Q: A tryptophan sits on one strand of the site on this target, an HPr-rel-A system PqqD family peptide chaperone from unclassified Roseateles. The target's sequence is: MSSRWLPSGIAQIRRYWDGDIGGVVFDQASGDTHFLDALAFELLELADSQPLEVEPLSRLLFDDAPSLQDGEAEFRVHSALRHLQALGLLHEQLS

The starting minibinder is: PPPFRIYFRFNAENGKGLPPAPAPVVLYVLGATSVESAEAVLREIKKLIKEVKDPRVKKVAERFYDFYVDLVEEMKKREAQ

This is the structural model for those sequences.
């Protein structure tokens, strides 16, 4: 059973700087501003184009990181998605 | 390099800081919904830039300041319409 991660659809303003810093997102409804590392920011951007699934996404994003164990990439992606959900930027849809 | 830590947490609704988080919490602003509250954020970021010693943190704070300058200008445009 797999889950899909979808944008919450809130009006927001985003600015990305670089892979060392990441970027910020401003939630126009709440007035809240959140700093995101590069992974979380990229996941938020990708979710605008398609629903996200942890396993295929972890392979896509970490295929050039041979030192990572199979579970570590999925853990990092899933943790970033949960963080974005806690901020109200994404939500998990269970099937 | 060691975990990157930034402690700028500000409640723009009341103009007060928030206590530091126990985990690496980066920049967080709560409730900057008006020009006045967003300008309060700018003043607090300027203080952070003056006080921070770590150049990585200073670089991020300066980027955040520039973002909020643009945000305040956008808010002013919307209020004038």
């Amino acid at each position: 059973m797999s889950s899909r991660w979808l944008p919450s659809g809130i009006a927001q303003i985003r600015r990305y700087w670089d892979g060392d810093i990441g970027g910020v997102v401003f939630d126009q409804a709440s007035g809240d501003t959140h700093f995101l590392d590069a992974l979380a920011f990229e996941l938020l951007e990708l979710a605008d184009s398609q629903p996200l699934e942890v396993e295929p996404l972890s392979r896509l994003l970490f295929d050039d990181a041979p030192s990572l164990q199979d579970g570590e990439a999925e853990f990092r992606v899933h943790s970033a998605l949960r963080h974005l959900q806690a901020l109200g930027l994404l939500h998990e849809q269970l099937s | 390099p060691p975990p990157f830590r930034i402690y700028f947490r500000f409640n723009a609704e009341n103009g007060k800081g928030l206590p530091p988080a126990p985990a690496p919490v980066v920049l967080y602003v709560l409730g900057a919904t008006s020009v006045e509250s967003a300008e309060a954020v700018l003043r607090e970021i300027k203080k952070l830039i003056k006080e921070v010693k770590d150049p990585r943190v200073k670089k991020v704070a300066e980027r955040f300041y520039d973002f909020y300058v643009d945000l305040v200008e956008e808010m002013k445009k919307r209020e004038a319409q």

How do they meet?

A: The binder's third strand pairs with the target's strand around Thr33 and Phe35, while its second helix covers the target's Trp17, Val24 and Phe26. All structures and outcomes here come from a prediction model, with nothing measured in an assay. Each step changes the reference, the best design so far.

Q: What does Glu74Phe do in the second helix?

A: It ranks higher and becomes the reference. The glutamate has no lasting contact, whereas phenylalanine rests against the target's Ile13 and Gln28. The added nonpolar contact probably outweighs the loss of binder Arg78's hydrogen bond to Gln28.

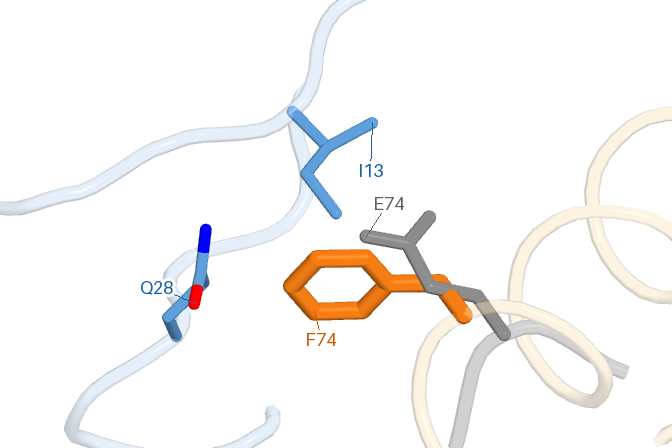
Glu74Phe beside the target's Ile13 and Gln28, with the old side chain gray, the new one orange and target residues blue. Dashes in these pictures mark polar contacts in a single prediction; the description keeps to bonds found in a majority of the models.

Q: And Phe67Tyr, in the same helix?

A: It scores far below the reference. Phenylalanine nestles among the target's Ile13, Arg15, Val24 and Phe26; with tyrosine, the model cannot place the binder reliably. That largely nonpolar patch may have no room or partner for a hydroxyl.

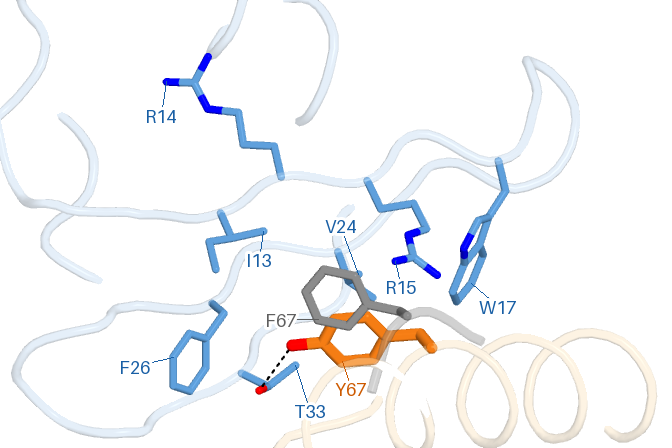
Phe67Tyr with the target's Ile13, Arg15, Val24 and Phe26 among the residues shown.

Q: What about the opposite swap next door, Tyr68Phe?

A: That ranks much lower. The ring still touches the target's Thr33, but the hydrogen bond to it is gone, and binder Val29 and Phe64 stop packing there. Here the hydroxyl seems to hold its neighborhood in place.

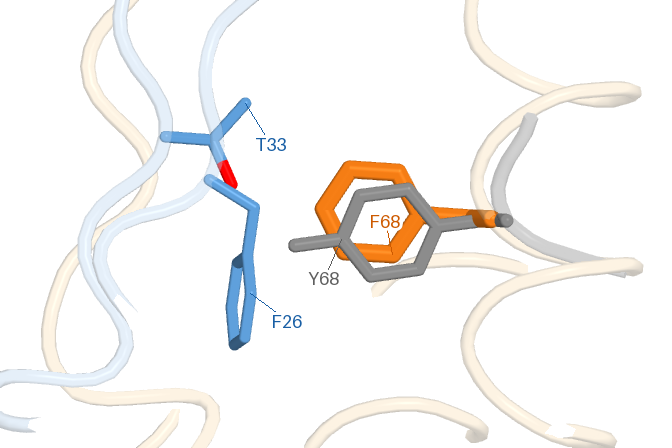
Tyr68Phe near the target's Phe26 and Thr33.

Q: How does Leu30His fare, on the third strand?

A: It scores above the reference and is kept. Leucine only grazes the target's Gly31 and Asp32, while histidine hydrogen-bonds to Asp32, plausibly a better match for an acidic neighbor. Binder Phe4 also gains contact with the target's Ile21.

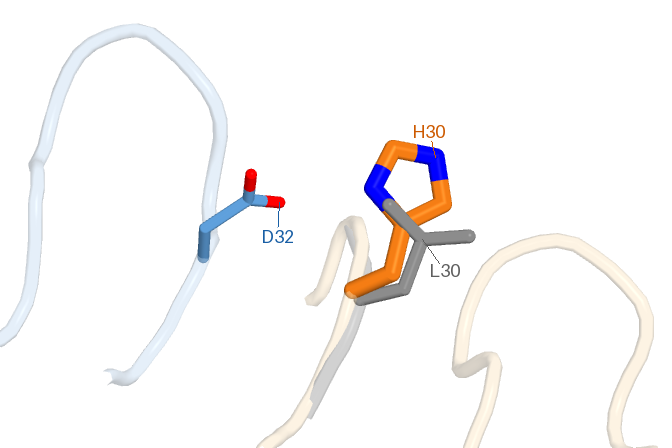
Leu30His beside the target's Asp32.

Q: What comes of Pro19Leu, in a loop?

A: The design ranks lower. Neither residue has steady contact with the target, yet binder Phe4, Val25 and Leu27 lose packing on the target's Ile21, Phe35 and Trp17, respectively. Any effect is presumably indirect, perhaps through loop shape.

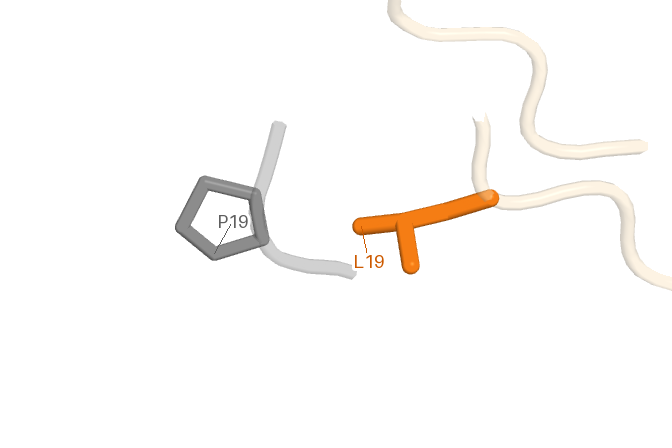
Pro19Leu, with the old binder laid onto the new pose and no target residue close enough to draw.

Q: And Gly31Tyr, just past the third strand?

A: It falls far below the reference. The backbone still bonds to the target's Asp32, but no longer to the target's Gly31, and the packing by binder Phe4, Val25 and Leu27 is again disrupted. This loop may need a backbone shape that glycine adopts most easily.

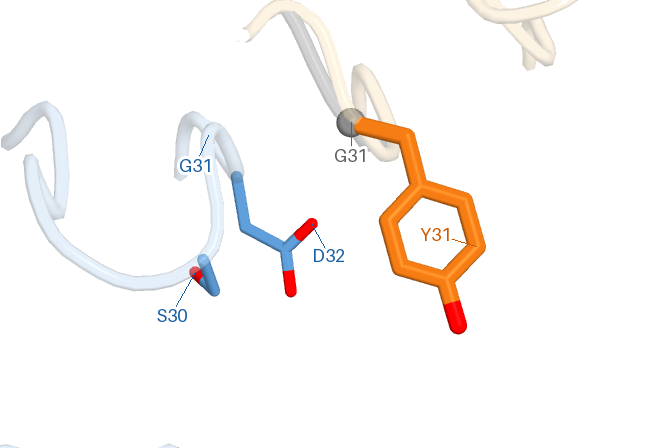
Gly31Tyr near the target's Ser30, Gly31 and Asp32.

Q: What happens with Ala32Gly?

A: The ranking is much lower. The backbone bond to the target's Gly31 survives, but binder Phe4, Val25 and Leu27 lose contacts while Lys59 and Phe64 gain some. Removing the methyl group may loosen the loop, though the local contacts do not explain the drop.

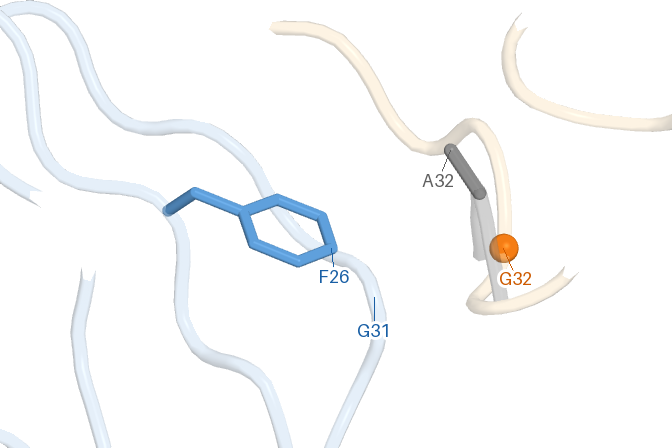
Ala32Gly near the target's Phe26 and Gly31.

Q: How about Phe64Leu, in the second helix?

A: It ranks about level, so the reference stays. Phenylalanine lies against the target's Trp17, Val24 and Thr33, whereas leucine just brushes Trp17 and Val24. Binder Tyr28 gains packing and a hydrogen bond with the target's Asp32, which may compensate. A smaller nonpolar side chain appears tolerable.

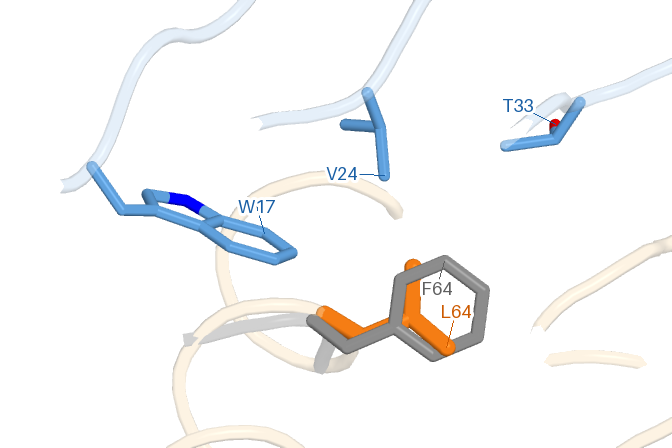
Phe64Leu beside the target's Trp17, Val24 and Thr33.

Q: Where does Val29Ser land, on the third strand?

A: Far below the reference. Valine packs against the target's Thr33 and pairs with its backbone; serine hardly reaches it. Binder Leu27's backbone bond to the target's Phe35 also disappears. Valine's branched side chain favors a strand, so losing it likely unsettles the pairing.

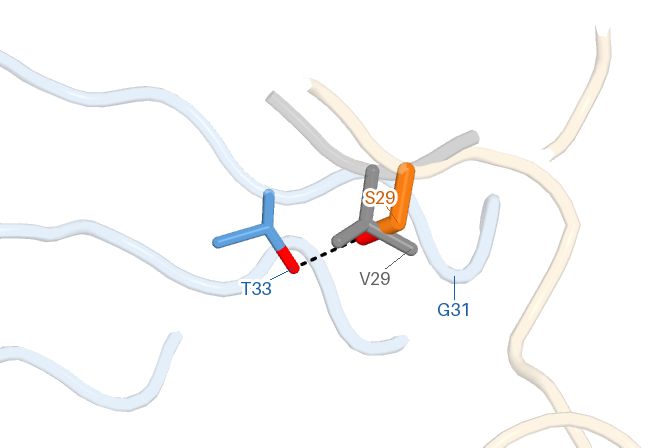
Val29Ser near the target's Gly31 and Thr33.

Q: What does Phe64Glu do?

A: It ranks much lower, with no dependable binding pose. Phenylalanine's place against the target's Trp17, Val24 and Thr33 is mostly nonpolar. Since leucine is tolerated, the likely trouble is burying a charge, more than losing the ring.

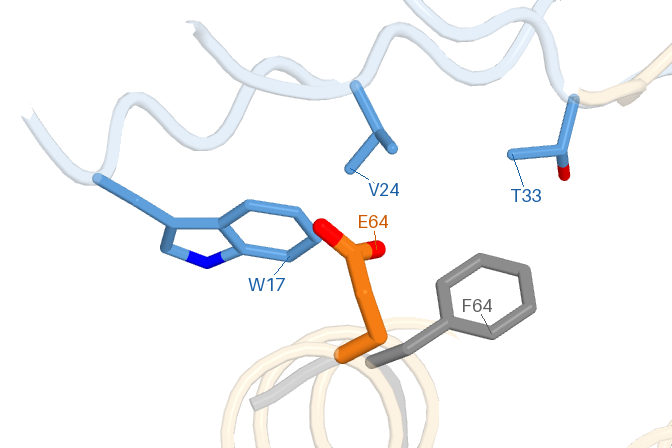
Phe64Glu laid onto the earlier design's pose, with the target's Trp17, Val24 and Thr33.

Q: And Val25Ile, on the third strand?

A: The score is essentially unchanged, and valine stays. Both branched side chains lean on the target's Phe35, and the extra carbon appears to add little.

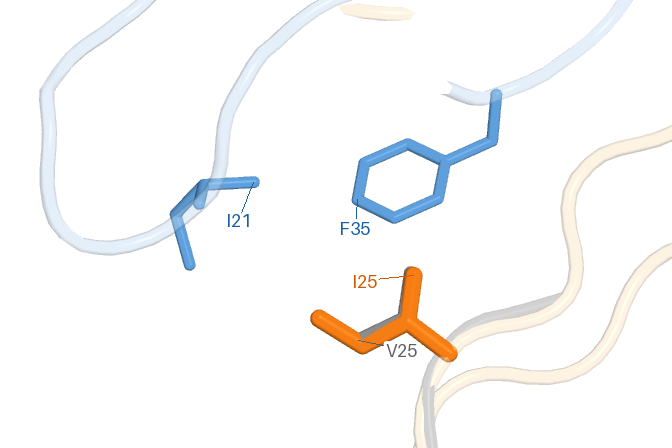
Val25Ile near the target's Ile21 and Phe35.

Q: What about Pro20Gly, in a loop?

A: This ranks higher and becomes the reference. Neither residue keeps contact with the target, so the interface offers no explanation. A freer loop might let the binder settle differently.

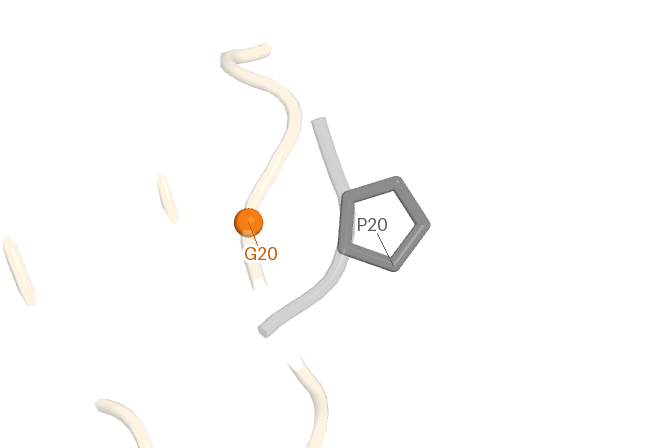
Pro20Gly, with no target residue close enough to draw.

Q: How does Tyr28Thr fare, on the third strand?

A: It scores far below the reference. Tyrosine rests on the target's His34, while threonine only skims Thr33 and His34, and binder Phe4, Val25 and Leu27 lose contacts. Threonine suits strands, so the missing reach of the ring is the likelier cause.

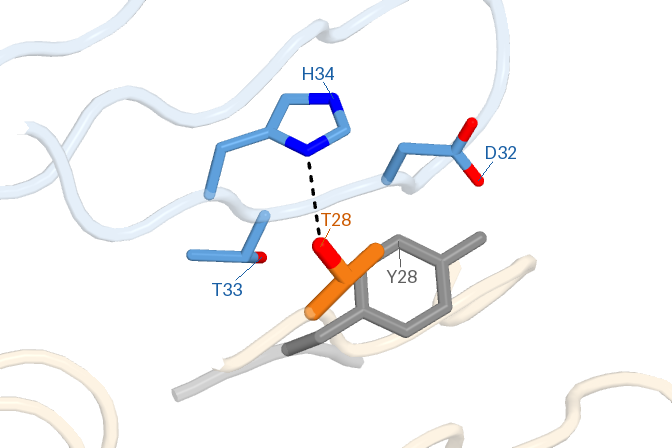
Tyr28Thr near the target's Asp32, Thr33 and His34.

Q: What follows from Arg63Ser, in the second helix?

A: A lower rank. Arginine lies along the target's Trp17 and forms a salt bridge with Asp18. Serine still touches Trp17 but loses the bridge, and binder Leu27 and Phe64 come away from that tryptophan. Both length and positive charge probably help here.

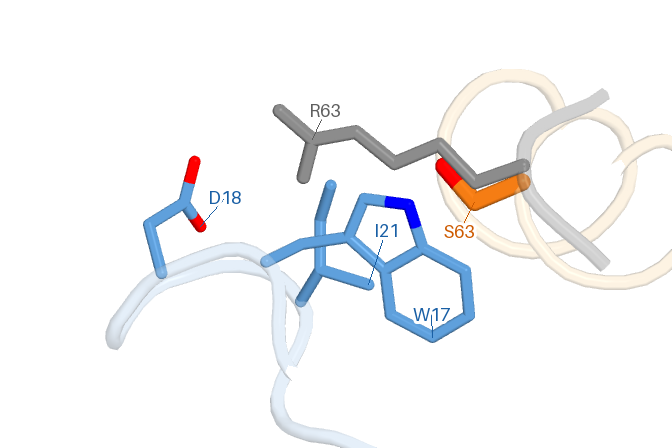
Arg63Ser near the target's Trp17, Asp18 and Ile21.

Q: What does Pro19Leu do now that Gly20 is beside it?

A: Again it ranks lower. Neither side chain engages the target, and this time no contacts shift elsewhere, so they leave the result unexplained. The loop may benefit from proline's stiffness at this position.

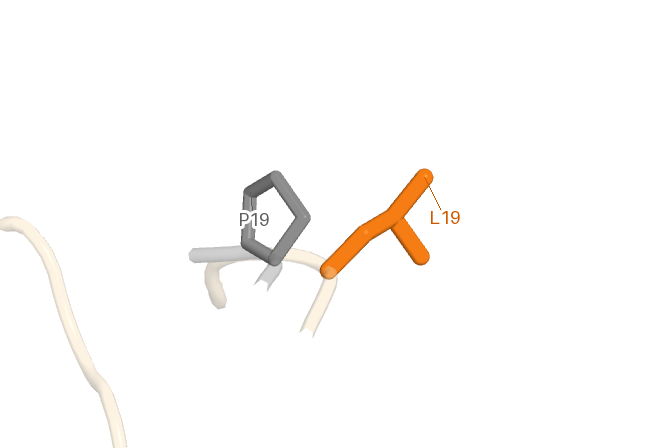
Pro19Leu, with no target residue close enough to draw.

Q: And Gly17Arg, on the binder's second strand?

A: It scores about the same, and glycine stays. Neither residue holds on to the target, so the new charge apparently finds no partner there.

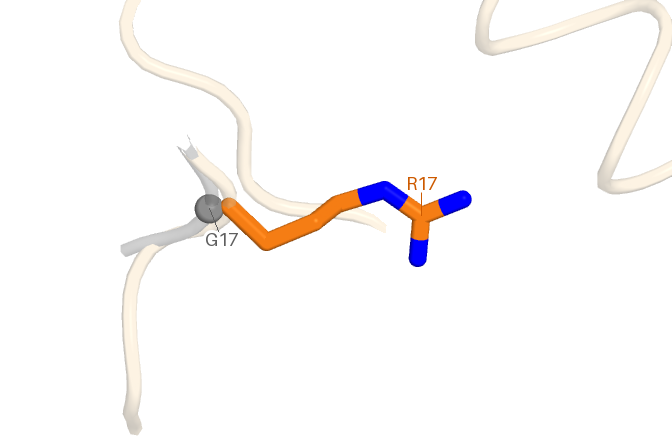
Gly17Arg, with no target residue close enough to draw.

Q: What about going back with His30Leu?

A: That ranks far lower. The hydrogen bond to the target's Asp32 gives way to a glancing touch, and binder Phe4, Val25 and Leu27 lose packing. Together with the forward change, this suggests that histidine helps seat the whole strand.

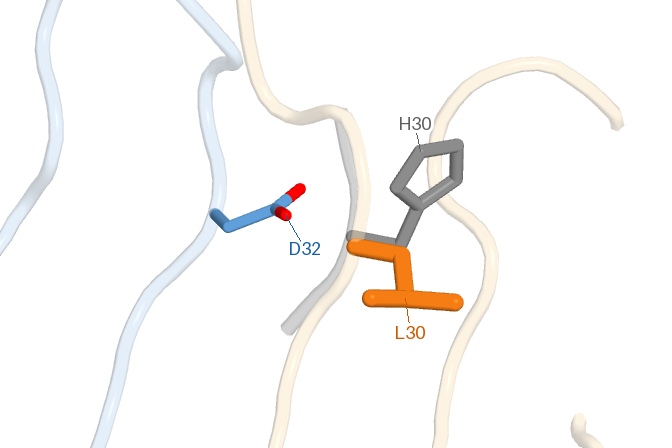
His30Leu beside the target's Asp32.

Q: Which design is best overall?

A: The one carrying Glu74Phe + Leu30His + Pro20Gly. It ranks far higher than the start, and its predicted interface is confident. Its sequence is: PPPFRIYFRFNAENGKGLPGAPAPVVLYVHGATSVESAEAVLREIKKLIKEVKDPRVKKVAERFYDFYVDLVEFMKKREAQ

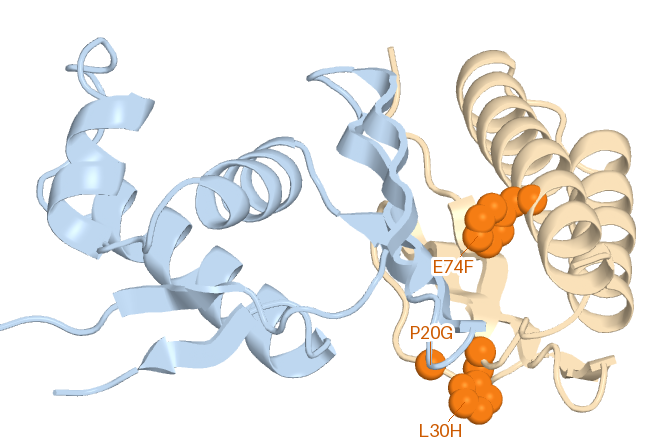
The whole final complex, with the target pale blue, the binder pale orange and side chains that differ from the start as orange spheres.

Q: What does this target want from a binder?

A: The predictions favor a paired strand next to a largely nonpolar helix face. On the strand, binder Leu27 and Val29 make backbone bonds to the target's Phe35 and Thr33. Position 25 takes valine or isoleucine, Tyr28 covers the target's His34, and His30 gives the target's Asp32 a polar partner. Binder Gly31 and Ala32 are best retained in the loop that follows.

On the helix, the model prefers phenylalanine at 67 and 74 by the target's Ile13, and phenylalanine or leucine at 64. It also favors Tyr68's hydroxyl for the target's Thr33, and Arg63 for the target's Trp17 and Asp18. Away from the interface, proline is preferred at 19 and glycine at 20.

The predictions argue against a hydroxyl at 67, a negative charge at 64, bulk at 31, leucine at 30, and trimming the side chains at 28, 29, 32, 63 or 68.